# Mutating a helical minibinder against a CdiI immunity protein

The surface this binder covered was mostly loops: an acidic stretch with a tyrosine in it, a second acidic loop with its own tyrosine, and a partly hydrophobic patch near the N-terminus. The target was a CdiI immunity protein domain-containing protein, possibly just one domain of it.

Target sequence: MLSHPLSSHIPFDASLNYFVGTFDIYDQEESKEFELSKYNPNNSEDREKLIIKYCLDPDEQLSYRHRYTLMKTLKHSLDSKDFNFHAFFEDNHDEYTSMAWNEDEIEDPRDFFEEIYRLASDKWKDDLDKASQEDPSSW

Starting binder, 73 residues: LLDEETREAVLEVLREYRRQRARGSSPAVLYALKDRAVRIAKRRLRERIGDGDPVYFQLFFREVLAEVNRLER

Structure prediction before any mutation:
Amino acid sequence: MLSHPLSSHIPFDASLNYFVGTFDIYDQEESKEFELSKYNPNNSEDREKLIIKYCLDPDEQLSYRHRYTLMKTLKHSLDSKDFNFHAFFEDNHDEYTSMAWNEDEIEDPRDFFEEIYRLASDKWKDDLDKASQEDPSSW
Amino acid sequence: LLDEETREAVLEVLREYRRQRARGSSPAVLYALKDRAVRIAKRRLRERIGDGDPVYFQLFFREVLAEVNRLER
């Protein structure tokens, strides 16, 4: 089982928040909200730019095995007809998060994650190919 | 997870929070004060561990928030 890249004591949580958690602007309004507001997330060109710049491990924190595990989670979620992609864009006042665009402002959240899958499959192709040659049970 | 300097800054805000709670101030006033305390703690955590891994950051922030909630009492 994979541990977290920064702590061998913590199991890796392959949450889809790895893709959109960077849109949390709470206590970063002066820097992030202004920058992100330049994009229309419902315009296909801007959606792609947002994904490439912010959603695909921009600080390169994840290994090829972690990226593969995330992609498996994402694929599983996309294959489920009832998976609630809206939830990943909701503010959470109890957790003190504030999304740059909330669930009412993101058109077709499933499509957003479909585009993440497409773009990540391309950007991480070599990493995913490398991981696919291994047995995840040995991780 | 809170260092001493950060804990003290959080407590200063939470003393005002307690005063307003004792006076029967509205939920909105109490939330605004709590929000200020949480921002102090979250900012310090971001400085200490970075937020490049949003899931990892949130895991530790939940523990920080639990501590702020304990100090609120």

All structures and binding outcomes here were computed, with no measured affinities behind them. Every mutation was in the binder, and each mutant was made from and compared with the parent, the best design at that point.

## A9E, L59M, R70A

L59 packed against the target's I10, while A9 and R70 had no steady target contact. This mutant came out far behind in the prediction. It could not be placed reliably on the target, and no single mutation could be blamed.

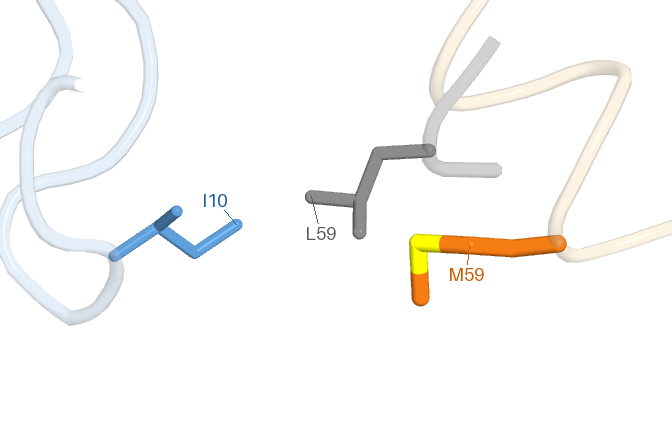
L59M by target I10, overlaid on the parent's pose, with the old side chain gray, the new one orange and target residues blue. Throughout, dashed lines are the polar contacts of just the one model drawn; the discussion ignores those that don't recur across predictions.

## R39T, G52N

R39 lay against target Y26 and D27 and formed salt bridges with D27 and E29; G52 only grazed target D59 and Q61. The mutant was a much poorer predicted binder. N52 hydrogen-bonded to D59, but T39 hardly reached the target, and binder D35 and V38 lost their packing on Y26. A short, neutral threonine probably could not replace arginine's reach and charge.

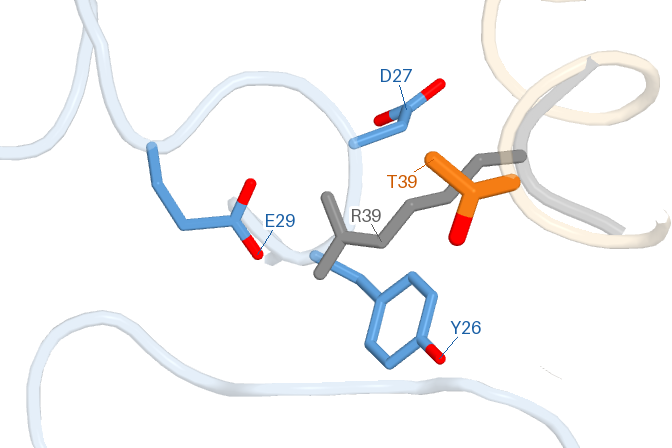
R39T beside target Y26, D27 and E29.

## Y31F, Q58E, F61Y

Y31 and F61 both rested on target Y96, and Q58 hydrogen-bonded to target E95. The prediction put this mutant far behind, with no dependable binding mode. Placing a glutamate beside E95 may have caused repulsion, though the aromatic swaps could also have mattered.

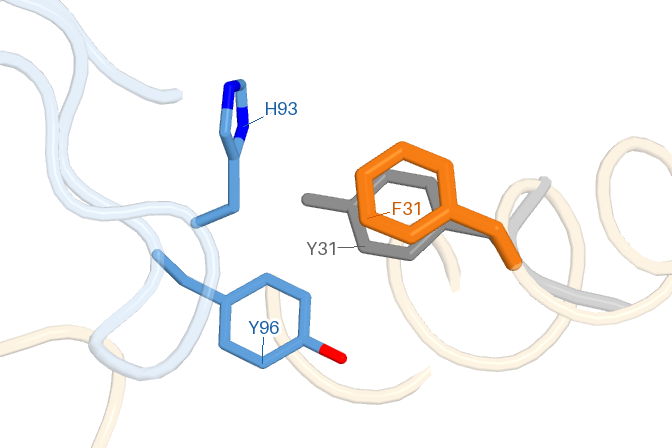
Y31F overlaid on the parent's pose, near target H93 and Y96.

## R43K, Q58L, L65M

R43 formed a salt bridge with target D27, Q58 bonded to E95, and L65 touched Y96. A much poorer predicted binder resulted, its position uncertain. Lysine kept the charge, but leucine's side chain cannot hydrogen-bond, which was one possible cost.

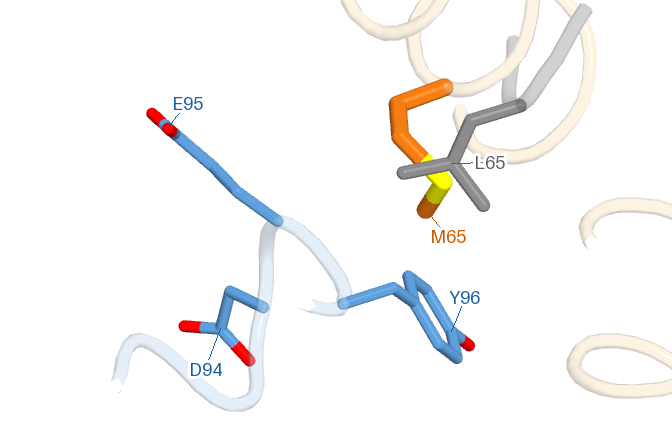
L65M near target D94, E95 and Y96.

## R39Q, F60A

R39 paired with the target's D27 and E29, and F60 leaned on its I10. The mutant fell far behind in the prediction and found no convincing pose. Losing arginine's charge was a plausible cause, though F60A was not tested separately.

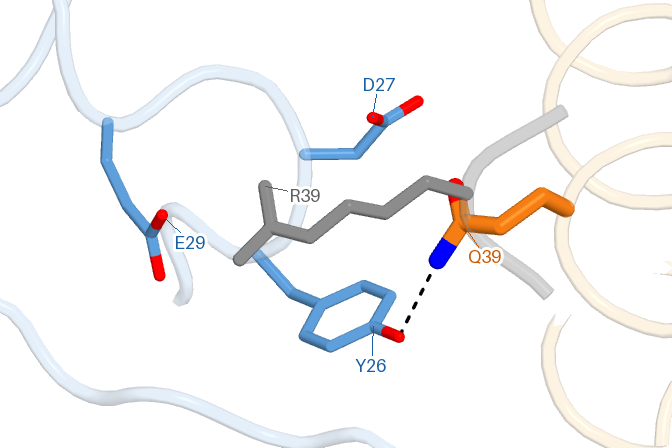
R39Q with target Y26, D27 and E29.

## V38L, R43M, L65V

V38 touched target Y26 and Y96, R43 paired with D27, and L65 contacted Y96. This too was a far poorer predicted binder, without a trustworthy complex. Methionine removed a positive charge, and the other swaps may have spoiled the fit around the tyrosines.

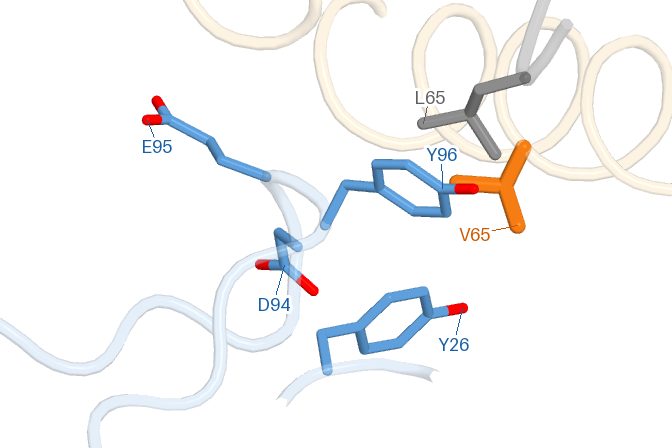
L65V near target Y26, D94, E95 and Y96.

## D35S, V38K, R39Y

All three original residues touched target Y26: D35 also hydrogen-bonded to it, V38 reached Y96, and R39 paired with D27 and E29. In the prediction the mutant came out far behind. Its placement was unresolved, perhaps because so much of the surface holding Y26 changed together.

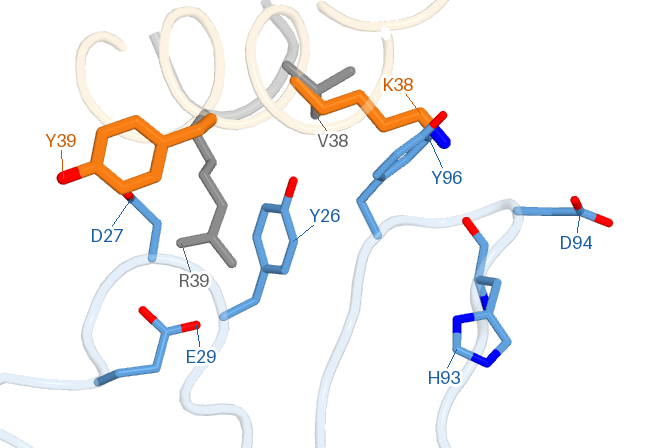
R39Y and V38K overlaid on the parent's pose, by target Y26, D27, E29 and Y96.

## L59V, R62H, L65Y

Along helix 3, L59 met target I10, R62 made a salt bridge with E95, and L65 met Y96. The combination was a much poorer predicted binder. No reliable pose emerged to explain why, though tyrosine may have been too bulky at 65.

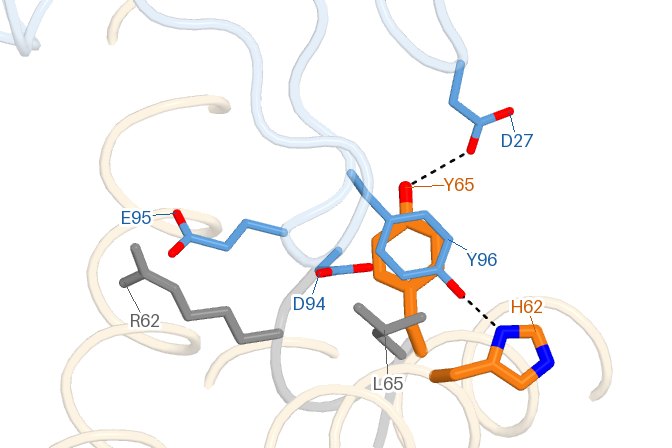
L65Y and R62H near target D94, E95 and Y96.

## V55S, Q58R, L59Y

V55 nestled against target D13, N17 and Y18, Q58 bonded to E95, and L59 touched I10. This mutant landed far behind in the prediction. Y59 still met I10, but S55 kept only Y18 and R58 merely brushed N17. Binder R39 and R43 also lost their salt bridges to D27, suggesting that a looser helix 3 disturbed helix 2.

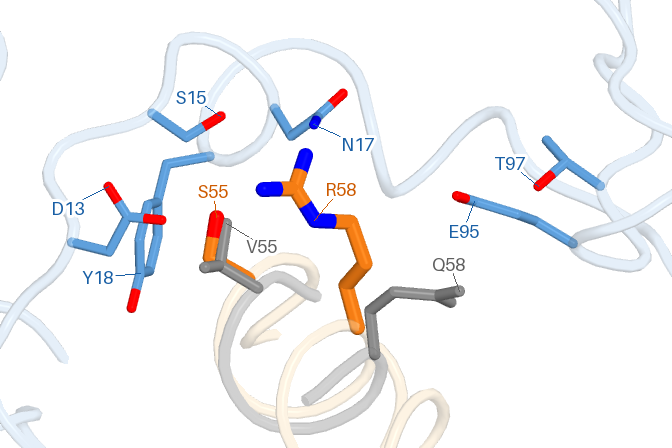
V55S and Q58R with target D13, N17, Y18 and E95.

## V10I, E63R

Neither the binder's V10 nor its E63 had a steady target contact. The mutant was a better predicted binder and became the parent. The new residues stayed off the target too, so contacts did not explain the gain. Better internal packing or a more positive charge facing an acidic target might have helped.

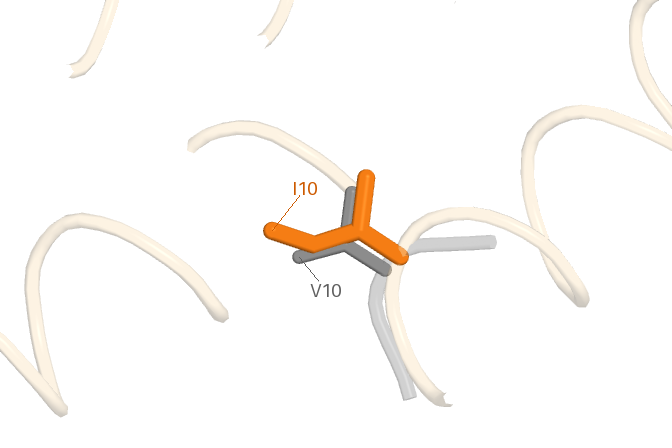
V10I, with no target residue near enough to draw.

## S26D, R62L

Binder S26 sat in a loop without steady target contact, and R62 paired with target E95. The prediction came out about level, so the parent stayed. L62 packed against E95, while binder Q58 lost its bond to E95 and D53 traded a bond to target H4 for packing on Q61. The R62 salt bridge appeared dispensable here.

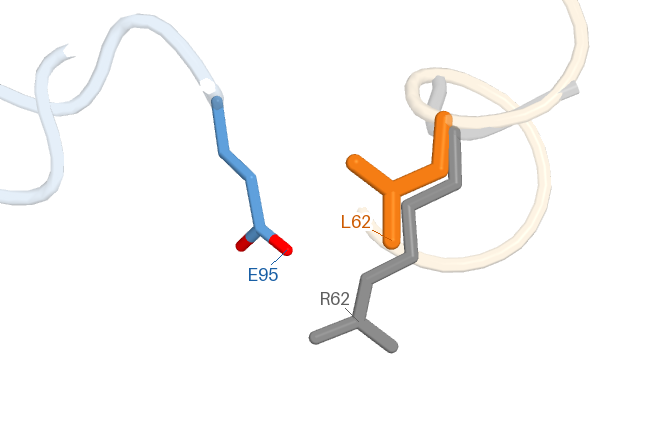
R62L beside target E95.

## K42N, D53E, Y56W

K42 paired with target D24, lay against Y26 and bonded to the Y96 backbone. D53 bonded to target H4 and Y18, and Y56 covered H4 and L6. The result was a far poorer predicted binder with no clear pose. Short, neutral asparagine probably could not link both acidic loops, and the two larger residues may have crowded their sites.

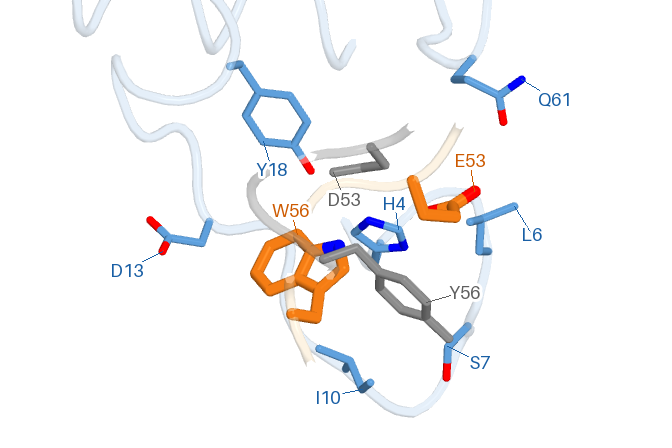
Y56W and D53E overlaid on the parent's pose, near target H4, L6 and Y18.

## R39K, P54D, F61W

R39 engaged the target's acidic stretch, P54 sat against its G21, and F61 against its Y96. The mutant finished far behind in the prediction and could not be positioned confidently. Keeping the charge at 39 did not suffice in this combination; removing the proline at the start of helix 3 or enlarging F61 may have hurt.

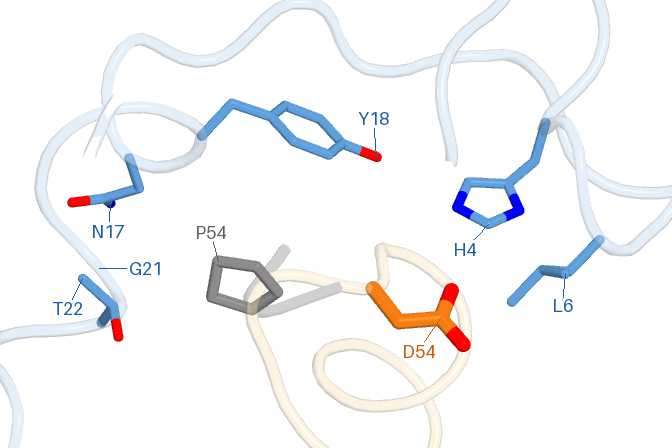
P54D overlaid on the parent's pose, near target Y18 and G21.

## S25A, R62L

S25 had no steady target contact, and R62 paired with target E95. This was a much poorer predicted binder, lacking a credible pose. Contacts offered no explanation, since R62L had been tolerated alongside S26D.

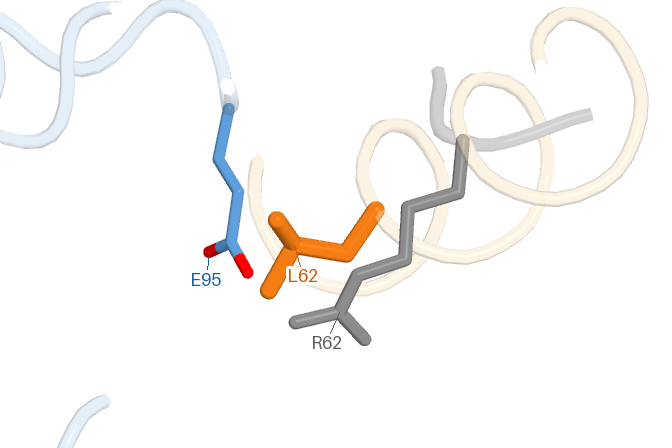
R62L next to target E95.

## L59M, F60I, R62L

L59 and F60 both packed on target I10, and R62 paired with E95. The mutant came out ahead in the prediction, and all three mutations were carried forward. M59 kept the I10 contact, I60 had no steady one, and L62 lay against E95. Binder Q58 switched to E95's backbone, and D53 gained packing on target Q61. Helix 3 may have seated better, although no mutation could take sole credit.

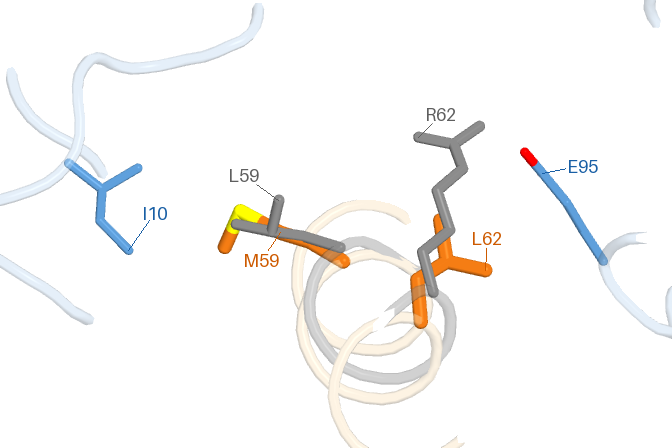
L59M and R62L with target I10 and E95.

## D35S, V38W, Y56F

D35 bonded to target Y26, V38 touched Y26 and Y96, and Y56 covered H4 and L6. The prediction placed this mutant far behind, with its pose in doubt. Tryptophan was perhaps too large between the target's tyrosines, and serine may have fallen short of Y26.

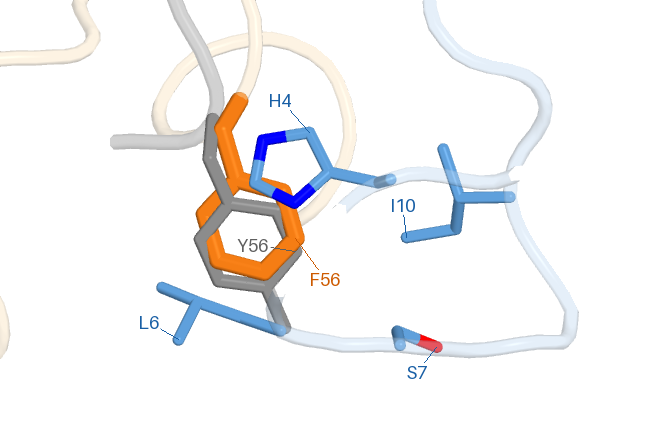
Y56F near target H4, L6, S7 and I10.

## S25A, S26D, R70E

None of the binder's S25, S26 and R70 touched the target steadily. Together the mutations gave a better predicted binder, which became the parent. They made no steady contacts either, and binder R46 lost its bond to the target's Y26 backbone. Any benefit was presumably indirect, perhaps through the binder's own fold.

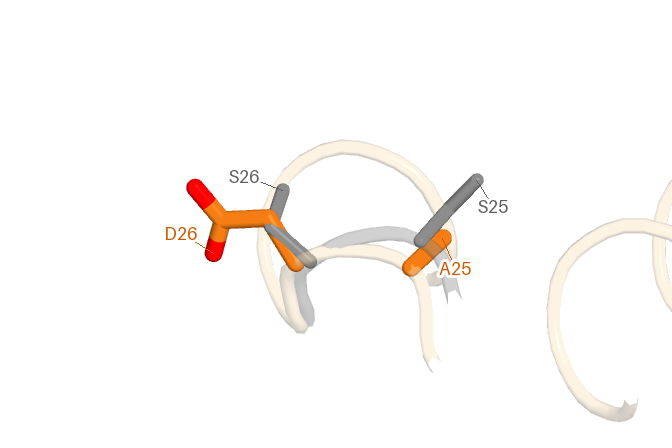
S25A and S26D, with no target residue close enough to show.

## Y31F, D35I, R39L

Y31 rested on target Y96, D35 bonded to Y26, and R39 paired with D27 and E29. The mutant was a far poorer predicted binder. F31 lost Y96, I35 only skimmed the tyrosines, and L39 packed on Y26 and D27 without salt bridges. Binder V38 and K42 also came off Y26. Hydrophobic contact apparently could not replace the polar interactions.

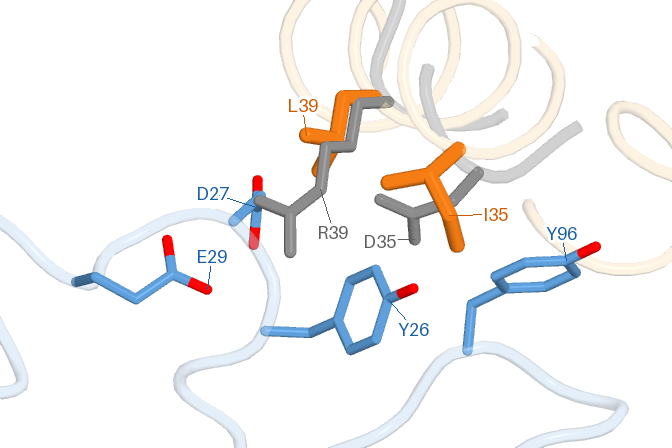
R39L and D35I with target Y26, D27, E29 and Y96.

## The final design and the target's preferences

The best design carried V10I, S25A, S26D, L59M, F60I, R62L, E63R and R70E. It came out far ahead of the start in the prediction, with a confidently modelled interface.

Final sequence: LLDEETREAILEVLREYRRQRARGADPAVLYALKDRAVRIAKRRLRERIGDGDPVYFQMIFLRVLAEVNELER

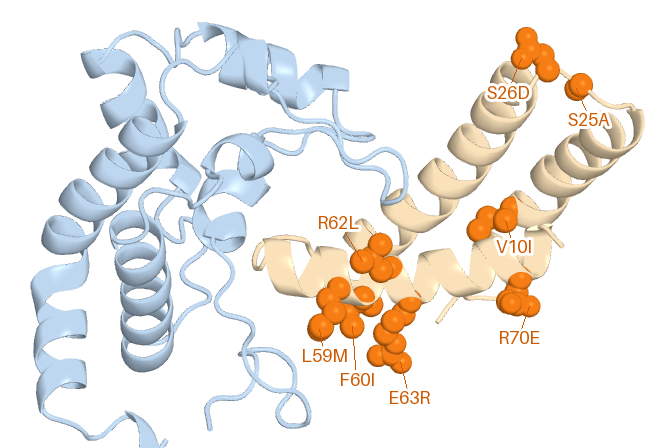
The final complex, target pale blue and binder pale orange, with side chains changed from the start as orange spheres.

On helix 2, the predictions favored long, positive side chains at binder positions 39, 42, 43 and 46, facing target D24, D27 and E29. They also favored D35 hydrogen-bonding to target Y26, and a compact V38 touching both Y26 and Y96. Binder Y31, F61 and L65 supplied the other aromatic and aliphatic contacts around Y96.

At the target's N-terminal patch, the favored design kept a polar D53 and nonpolar P54 and V55 against Y18, an aromatic Y56 over H4 and L6, and methionine at 59 on I10. Near target E95, it kept Q58 as a hydrogen-bond donor, while position 62 could take leucine, depending on the accompanying mutations.

The predictions argued against removing helix 2's positive charges, making position 35 hydrophobic, or adding bulk around the target's tyrosines. Every mutant that changed R39, V38 or L65 fell far behind, but mutations always came in groups, so these remain inferences about individual positions.